The binder covered a patch of Ferredoxin-2 made of loops and short helical turns, where valine, proline, isoleucine and cysteine residues lay among acidic side chains. All structures and outcomes here were computed predictions, and no binding was measured experimentally.

Target sequence: MTYVVTDNCIACKYTDCVEVCPVDCFYEGENTLVIHPDECIDCGVCEPECPADAIRPDTEPGMEDWVEFNRTYASQWPVITIKKDPMPDHKKYDGETGKREKYFSPNPGTGD

Starting minibinder, 64 residues: QSRKERLREEIKRDREYIELFKKGEYDAEKKGYKTEKLKNPRRRAIIVRAFKKMIAKLEKELAQ

The predicted pose of the binder on its target:
Amino acid sequence: MTYVVTDNCIACKYTDCVEVCPVDCFYEGENTLVIHPDECIDCGVCEPECPADAIRPDTEPGMEDWVEFNRTYASQWPVITIKKDPMPDHKKYDGETGKREKYFSPNPGTGD
Amino acid sequence: QSRKERLREEIKRDREYIELFKKGEYDAEKKGYKTEKLKNPRRRAIIVRAFKKMIAKLEKELAQ
Repeated sequence: MTYVVTDNCIACKYTDCVEVCPVDCFYEGENTLVIHPDECIDCGVCEPECPADAIRPDTEPGMEDWVEFNRTYASQWPVITIKKDPMPDHKKYDGETGKREKYFSPNPGTGD
Repeated sequence: QSRKERLREEIKRDREYIELFKKGEYDAEKKGYKTEKLKNPRRRAIIVRAFKKMIAKLEKELAQ
């Protein structure tokens, strides 16, 4: 049981969720975040903090693909434990759908 | 397990986490968790506030 970061985070990367995670299970990509599914304690306190509503429980129907997306990149990207400024163009991409296909970058972020 | 039972268990769990965080007794290192943030009083307070916010949300749902 875990929470996962989904499509709404891509190109926005608000990072409000990072600040409230007690176990620091967020990992930073170039233009999104992921949660390490095996490190998450299923507390859910990060979900209401995301302005883009990007964080969902894995029990929501159809989340299996997002769980594996998060697992894949959590093993590759650096940890992030401190809130940062959002992506420069976050307002342009906030609320757009299908961002994984259009904009997702597999490259790591800078992390802490 | 009923919906209300799950909500009550979640609230109880979150309250227990808050007490462990405040006392410095949360030992995530046993399971490989990172806990440096919980050692900083200001950052810990932000986390405790987020847990209290979640408890309030769950209590409201439980009352419905």

In the starting model, the binder's third helix laid I47, A50, F51 and M54 across target V20, P22 and the stretch from C43 to P48. Its first two helices reached target P22, V23, I41 and D42, while a loop brought K37 to target D24 and nearby backbone. Each candidate carried mutations of the incumbent, the best design so far, and was compared with it.

Candidate 1, I47Y with K53W, ranked far worse. In the third helix, I47 had rested on target V20 and P22, and K53 had formed a salt bridge with target E49. The candidate could not be docked with confidence, so crowding by the larger rings was only a possible explanation.

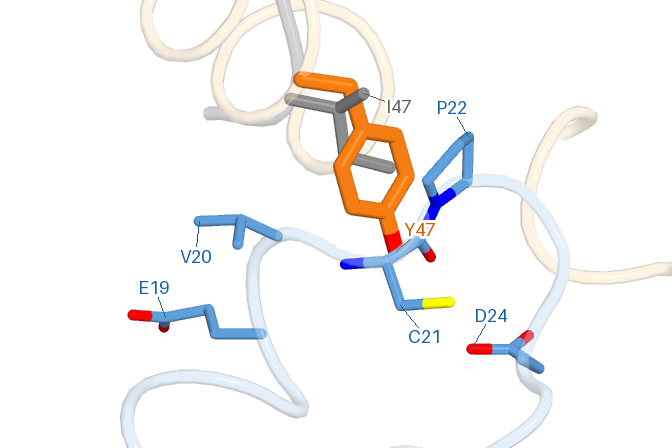
I47Y overlaid on the earlier pose near target V20 and P22, with the old side chain gray, the new one orange and target residues blue. Throughout, dashed lines are the polar contacts of just the one model drawn; some don't hold up in repeat predictions, and the text doesn't count them.

Candidate 2 tried I47H and K53Y, and predicted binding was greatly reduced. H47 hydrogen-bonded to the backbone of target V20 but left P22. Y53 lay against target P48, and binder R49 took over the pairing with E49. Binder K37 also lost its bonds to target V18 and T81. The new polar contacts apparently could not repay these losses.

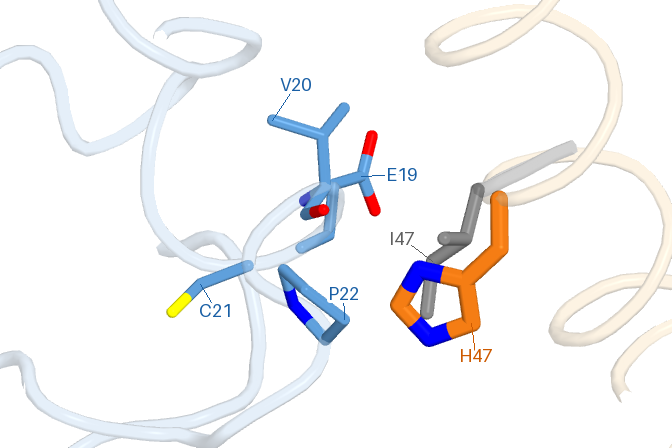
I47H beside target E19, V20, C21 and P22.

With R13K and F21H in the first helix, candidate 3 came out far behind in the prediction. R13 had bonded to the backbone of target D42, whereas the shorter lysine found no stable partner. H21 only grazed target P22, which phenylalanine had covered. Binder K37 again let go of target V18 and T81.

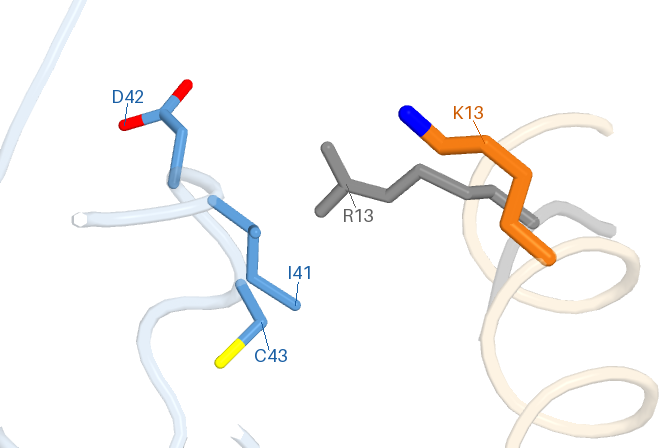
R13K near target I41, D42 and C43.

Candidate 4 combined Y17W and K34P and ranked better, becoming the incumbent. In the first helix, tryptophan kept the tyrosine's contact with target I41 and extended to C43, and binder Y26 also reached I41. In the loop, proline gave up the lysine's contacts with target D24 and V79. Fuller burial around I41 may have helped, though neither mutation was tested alone.

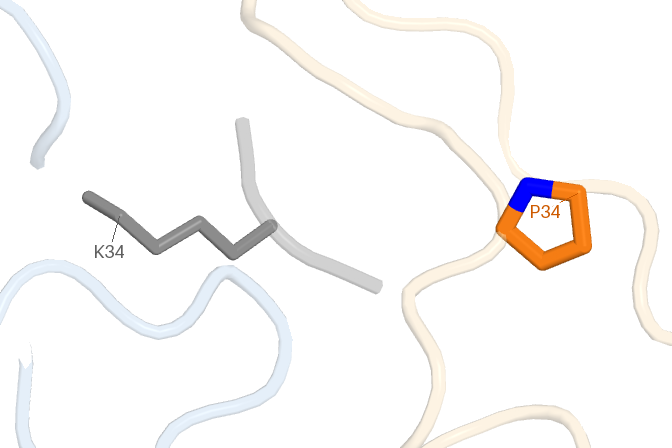
K34P, with the old binder overlaid on the new pose and no target residue close enough to draw.

Candidate 5 carried R13P, Y26L, K37L and L38Y, and predicted binding was sharply reduced. P13 lost target D42, L26 lost V23 and I41, and Y38 skimmed P22 much as leucine had. K37 had bonded to the backbone of target V18, C21 and T81 while pairing with D24. Leucine, with no charged tip, merely leaned on P22. The binder shifted, and no single mutation could be blamed.

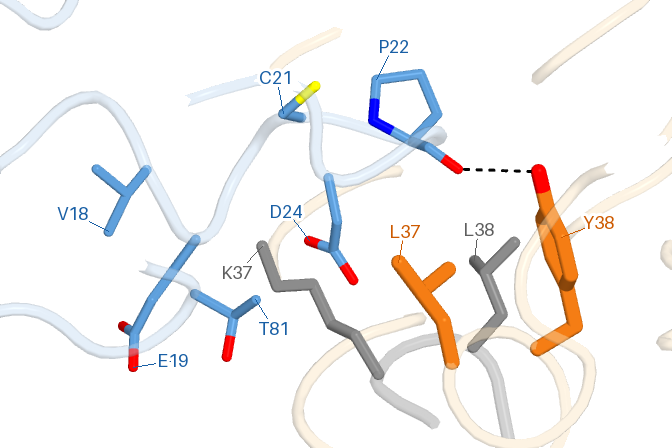
K37L and L38Y near target V18, C21, P22, D24 and T81.

W17S, K30P, L38H and R43H made candidate 6, which ranked far worse. Serine vacated the tryptophan's site on target I41 and C43, and P30 dropped a contact with E39. H38 gained a bond to the backbone of target P22, while H43 bonded to that of E19 instead of T81. Binder R13 left target D42, and Y26 left V23 and I41. Scattered new hydrogen bonds seemed a poor substitute for nonpolar packing.

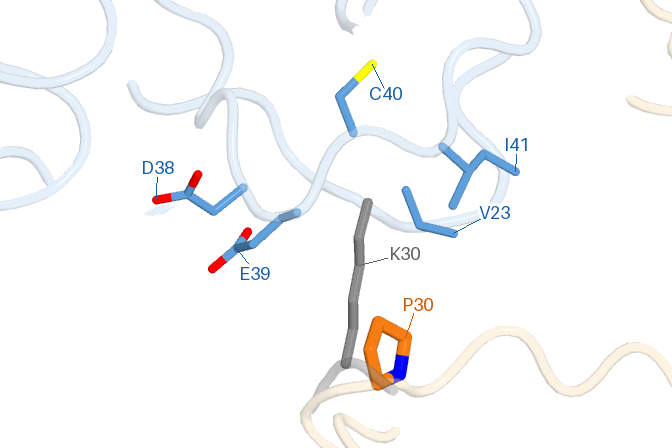
K30P near target V23, E39 and I41.

Candidate 7, K37R with K53E, came out behind in the prediction. Arginine preserved the salt bridge with target D24 but not the lysine's backbone bonds, suggesting that its broad, flat tip fitted less well than a compact amine. E53 put a negative charge beside target E49, turning attraction into likely repulsion. Binder Y26 also slipped off target V23 and I41.

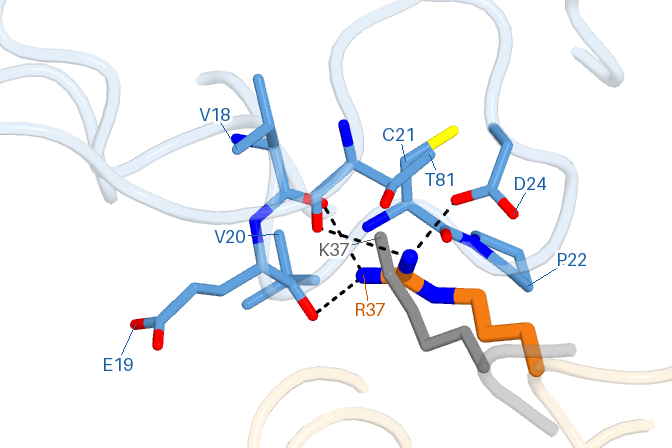
K37R near target V18, C21, D24 and T81.

For candidate 8, I47R with F51K, predicted binding was greatly reduced. The original third-helix residues had together covered target V20, P22, C43 and V45. No reliable pose emerged, plausibly because charged groups were costly to bury against this nonpolar surface, despite the target's overall acidity.

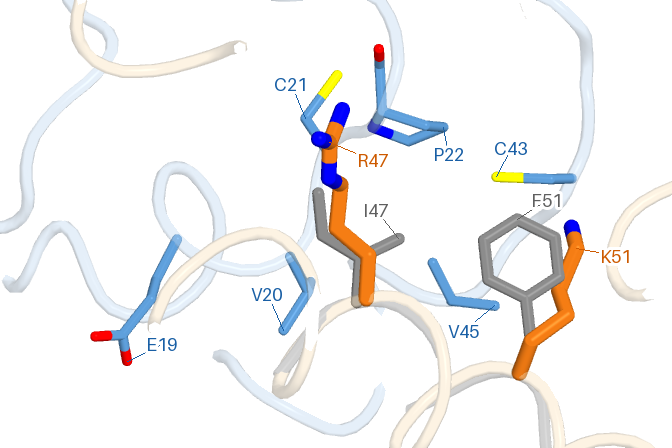
I47R and F51K overlaid on the earlier pose near target V20, P22, C43 and V45.

Candidate 9 introduced K30W and R43D and ranked worse. The loop tryptophan traded target E39 for V23 and I41, but binder Y26 lost I41, so the ring may have displaced packing more than added to it. D43 gave up the arginine's bond to the backbone of target T81 and added negative charge near an acidic surface.

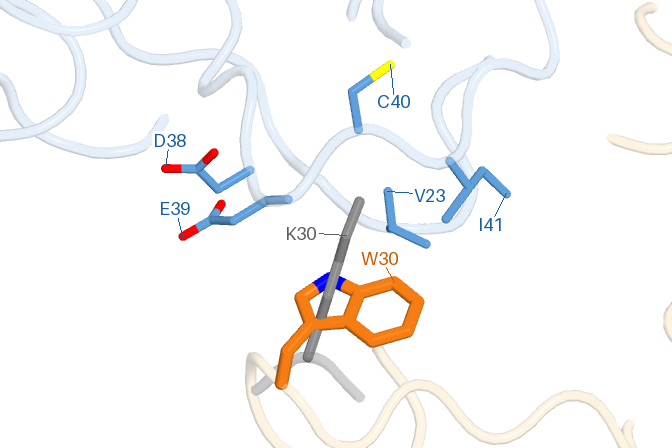
K30W near target V23, E39 and I41.

Candidate 10 paired Y26F with K57R, and predicted binding was improved, making it the incumbent. In the second helix, phenylalanine covered target V23 and I41 as tyrosine had, so the hydroxyl appeared dispensable. In the third, R57 just brushed target P48, where lysine had held no lasting contact. These small contact changes did not explain the gain.

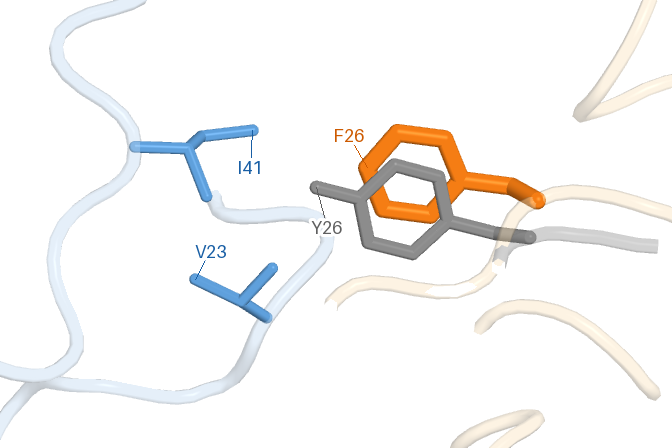
Y26F against target V23 and I41.

Candidate 11, with D14N, F21I, P34R and N40S, came out ahead in the prediction and replaced the incumbent. Where proline had offered nothing, R34 lay against target D24 and V79, hydrogen-bonded to Y27 and the D24 backbone, and formed a salt bridge with E39. N14 shed a negative charge and bonded to the backbone of target C43. I21 hardly reached target P22, but binder F26 now did, and position 40 remained free of the target. Binder R13 gained a salt bridge with target D42 and K30 met I41, while R43 released T81. Better charge matching probably contributed, though the credit could not be divided.

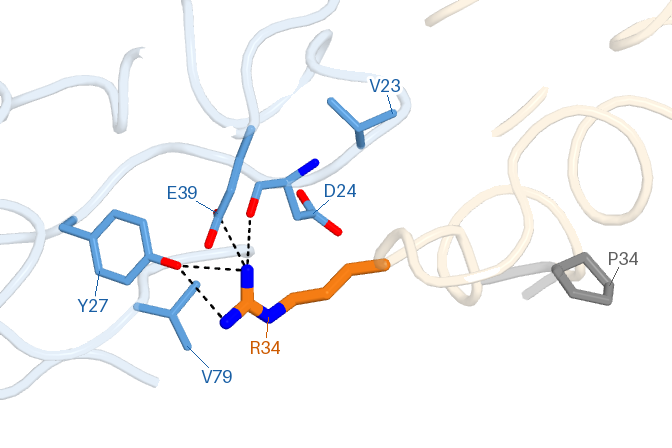
P34R near target D24, Y27, E39 and V79, with the old binder overlaid on the new pose.

F26P and I47V, in candidate 12, reduced predicted binding. Proline abandoned the ring's contacts with target P22, V23 and I41 and may have disturbed the second helix. The smaller V47 still sat on target V20 and P22, which made position 26 the likelier cause, although binder W17, K30 and K37 also lost contacts.

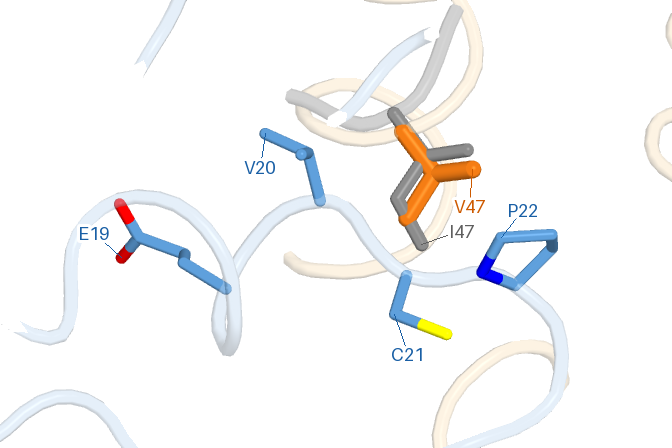
I47V against target V20 and P22.

Candidate 13 carried W17Y and M54E, and predicted binding was essentially unchanged, so the incumbent stayed. Y17 reached both target I41 and C43, suggesting that either ring could serve in this setting. E54 retained target G44 and V45, while both it and binder K53 lost P48. That contact appeared expendable, unless the mutations offset each other.

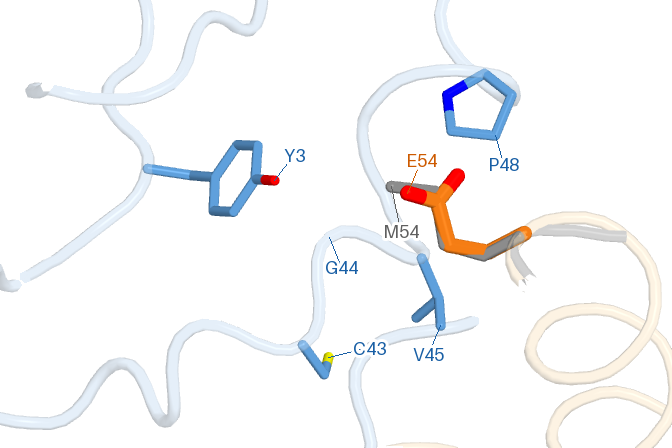
M54E near target G44, V45 and P48.

Candidate 14, Y33R with F51M, ranked far worse. The loop tyrosine had spanned target V23, E39 and I41, and arginine held none of them despite its charge suiting E39. M51 kept target P22 and V45 but lost C43. Broad aromatic faces seemed to matter at one or both sites.

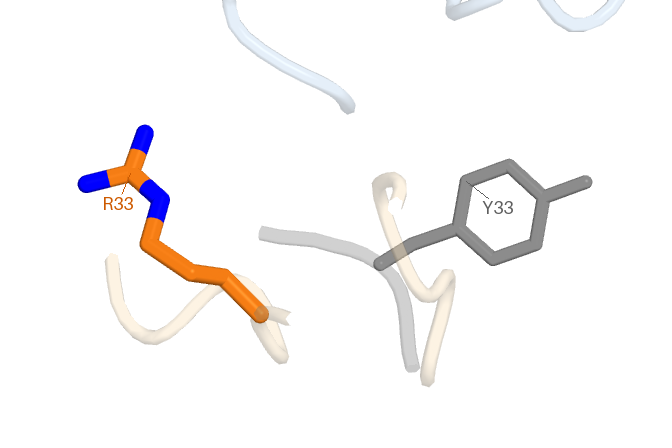
Y33R, with the old binder overlaid on the new pose and no target residue near enough to draw.

With R13Y and T35I, candidate 15 fell far behind in the prediction. Tyrosine made neither the salt bridge nor the backbone bond with target D42, and I35 lost the threonine's faint touch on P22. Binder Y33 also came away from target V23 and E39, so disruption of the loop may have compounded the loss.

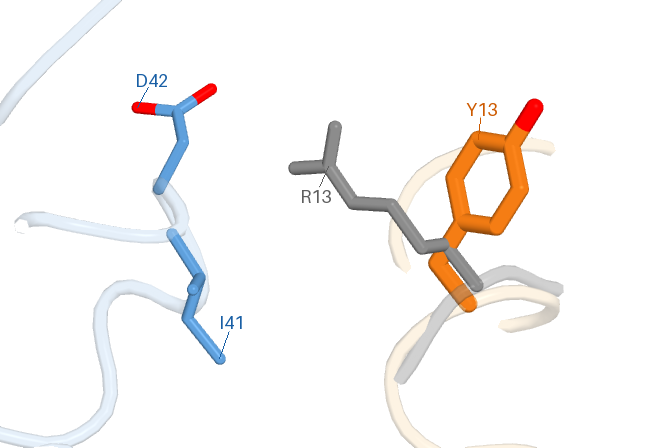
R13Y near target I41 and D42.

Candidate 16 combined R13G and I21F and ranked worse. Glycine, a poor helix former, left target D42 unpartnered. F21 regained target P22, but binder F26 lost it and N14 released C43. Restoring the ring apparently did not make up for removing the arginine.

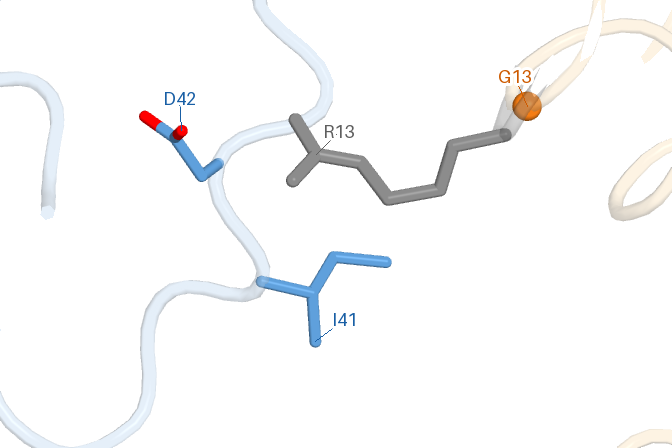
R13G near target I41 and D42.

Candidate 17 made R34S and A50I, and predicted binding was greatly reduced. Serine still bonded to target D24 but no longer reached Y27, E39 or V79. In the third helix, I50 added target V45 to the alanine's contact with V20, yet binder I46 lost target E19, N14 lost C43 and F26 lost P22. The extra bulk may have wedged the surfaces apart.

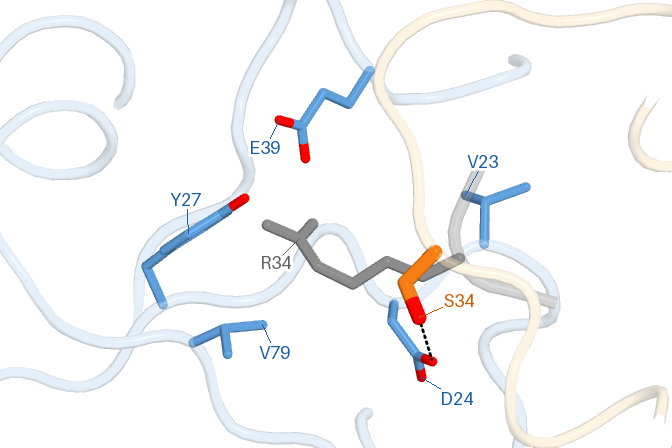
R34S near target D24, Y27, E39 and V79.

The best design overall was candidate 11, which ranked far better than the start and had a confidently predicted interface. It differed from the start by D14N, Y17W, F21I, Y26F, K34R, N40S and K57R, and in its model R57 paired with target E47.

Final sequence: QSRKERLREEIKRNREWIELIKKGEFDAEKKGYRTEKLKSPRRRAIIVRAFKKMIARLEKELAQ

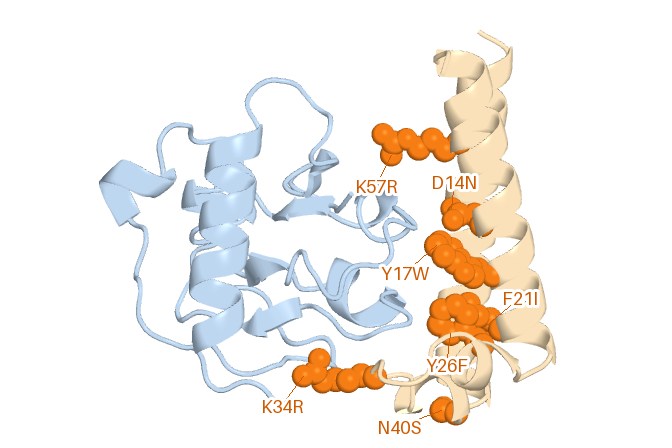
The whole final complex, with the target pale blue, the binder pale orange and side chains that differ from the start shown as orange spheres.

The predictions favored a nonpolar centre with a positively charged rim, although mutations always came in groups and each position's role was inferred. At the centre, binder position 47 suited a branched aliphatic residue over target V20 and P22, position 50 a small one, and position 51 a phenylalanine over target P22, C43 and V45. Aromatic rings at binder positions 17, 26 and 33 covered the surface around target V23 and I41. Binder positions 21 and 54 appeared more tolerant.

At the rim, the favored binder residues were R13 for target D42, R34 for Y27 and E39, K37 for D24 and the neighbouring backbone, and K53 and R57 for E49 and E47, with neutral N14 bonding to target C43. The changes to avoid, by these predictions, were bulky or charged replacements at binder positions 47, 50 and 51, removal of the rings at 17, 26 and 33, replacement of R13 or K37 even by another basic residue, and acidic side chains facing the target's carboxylates.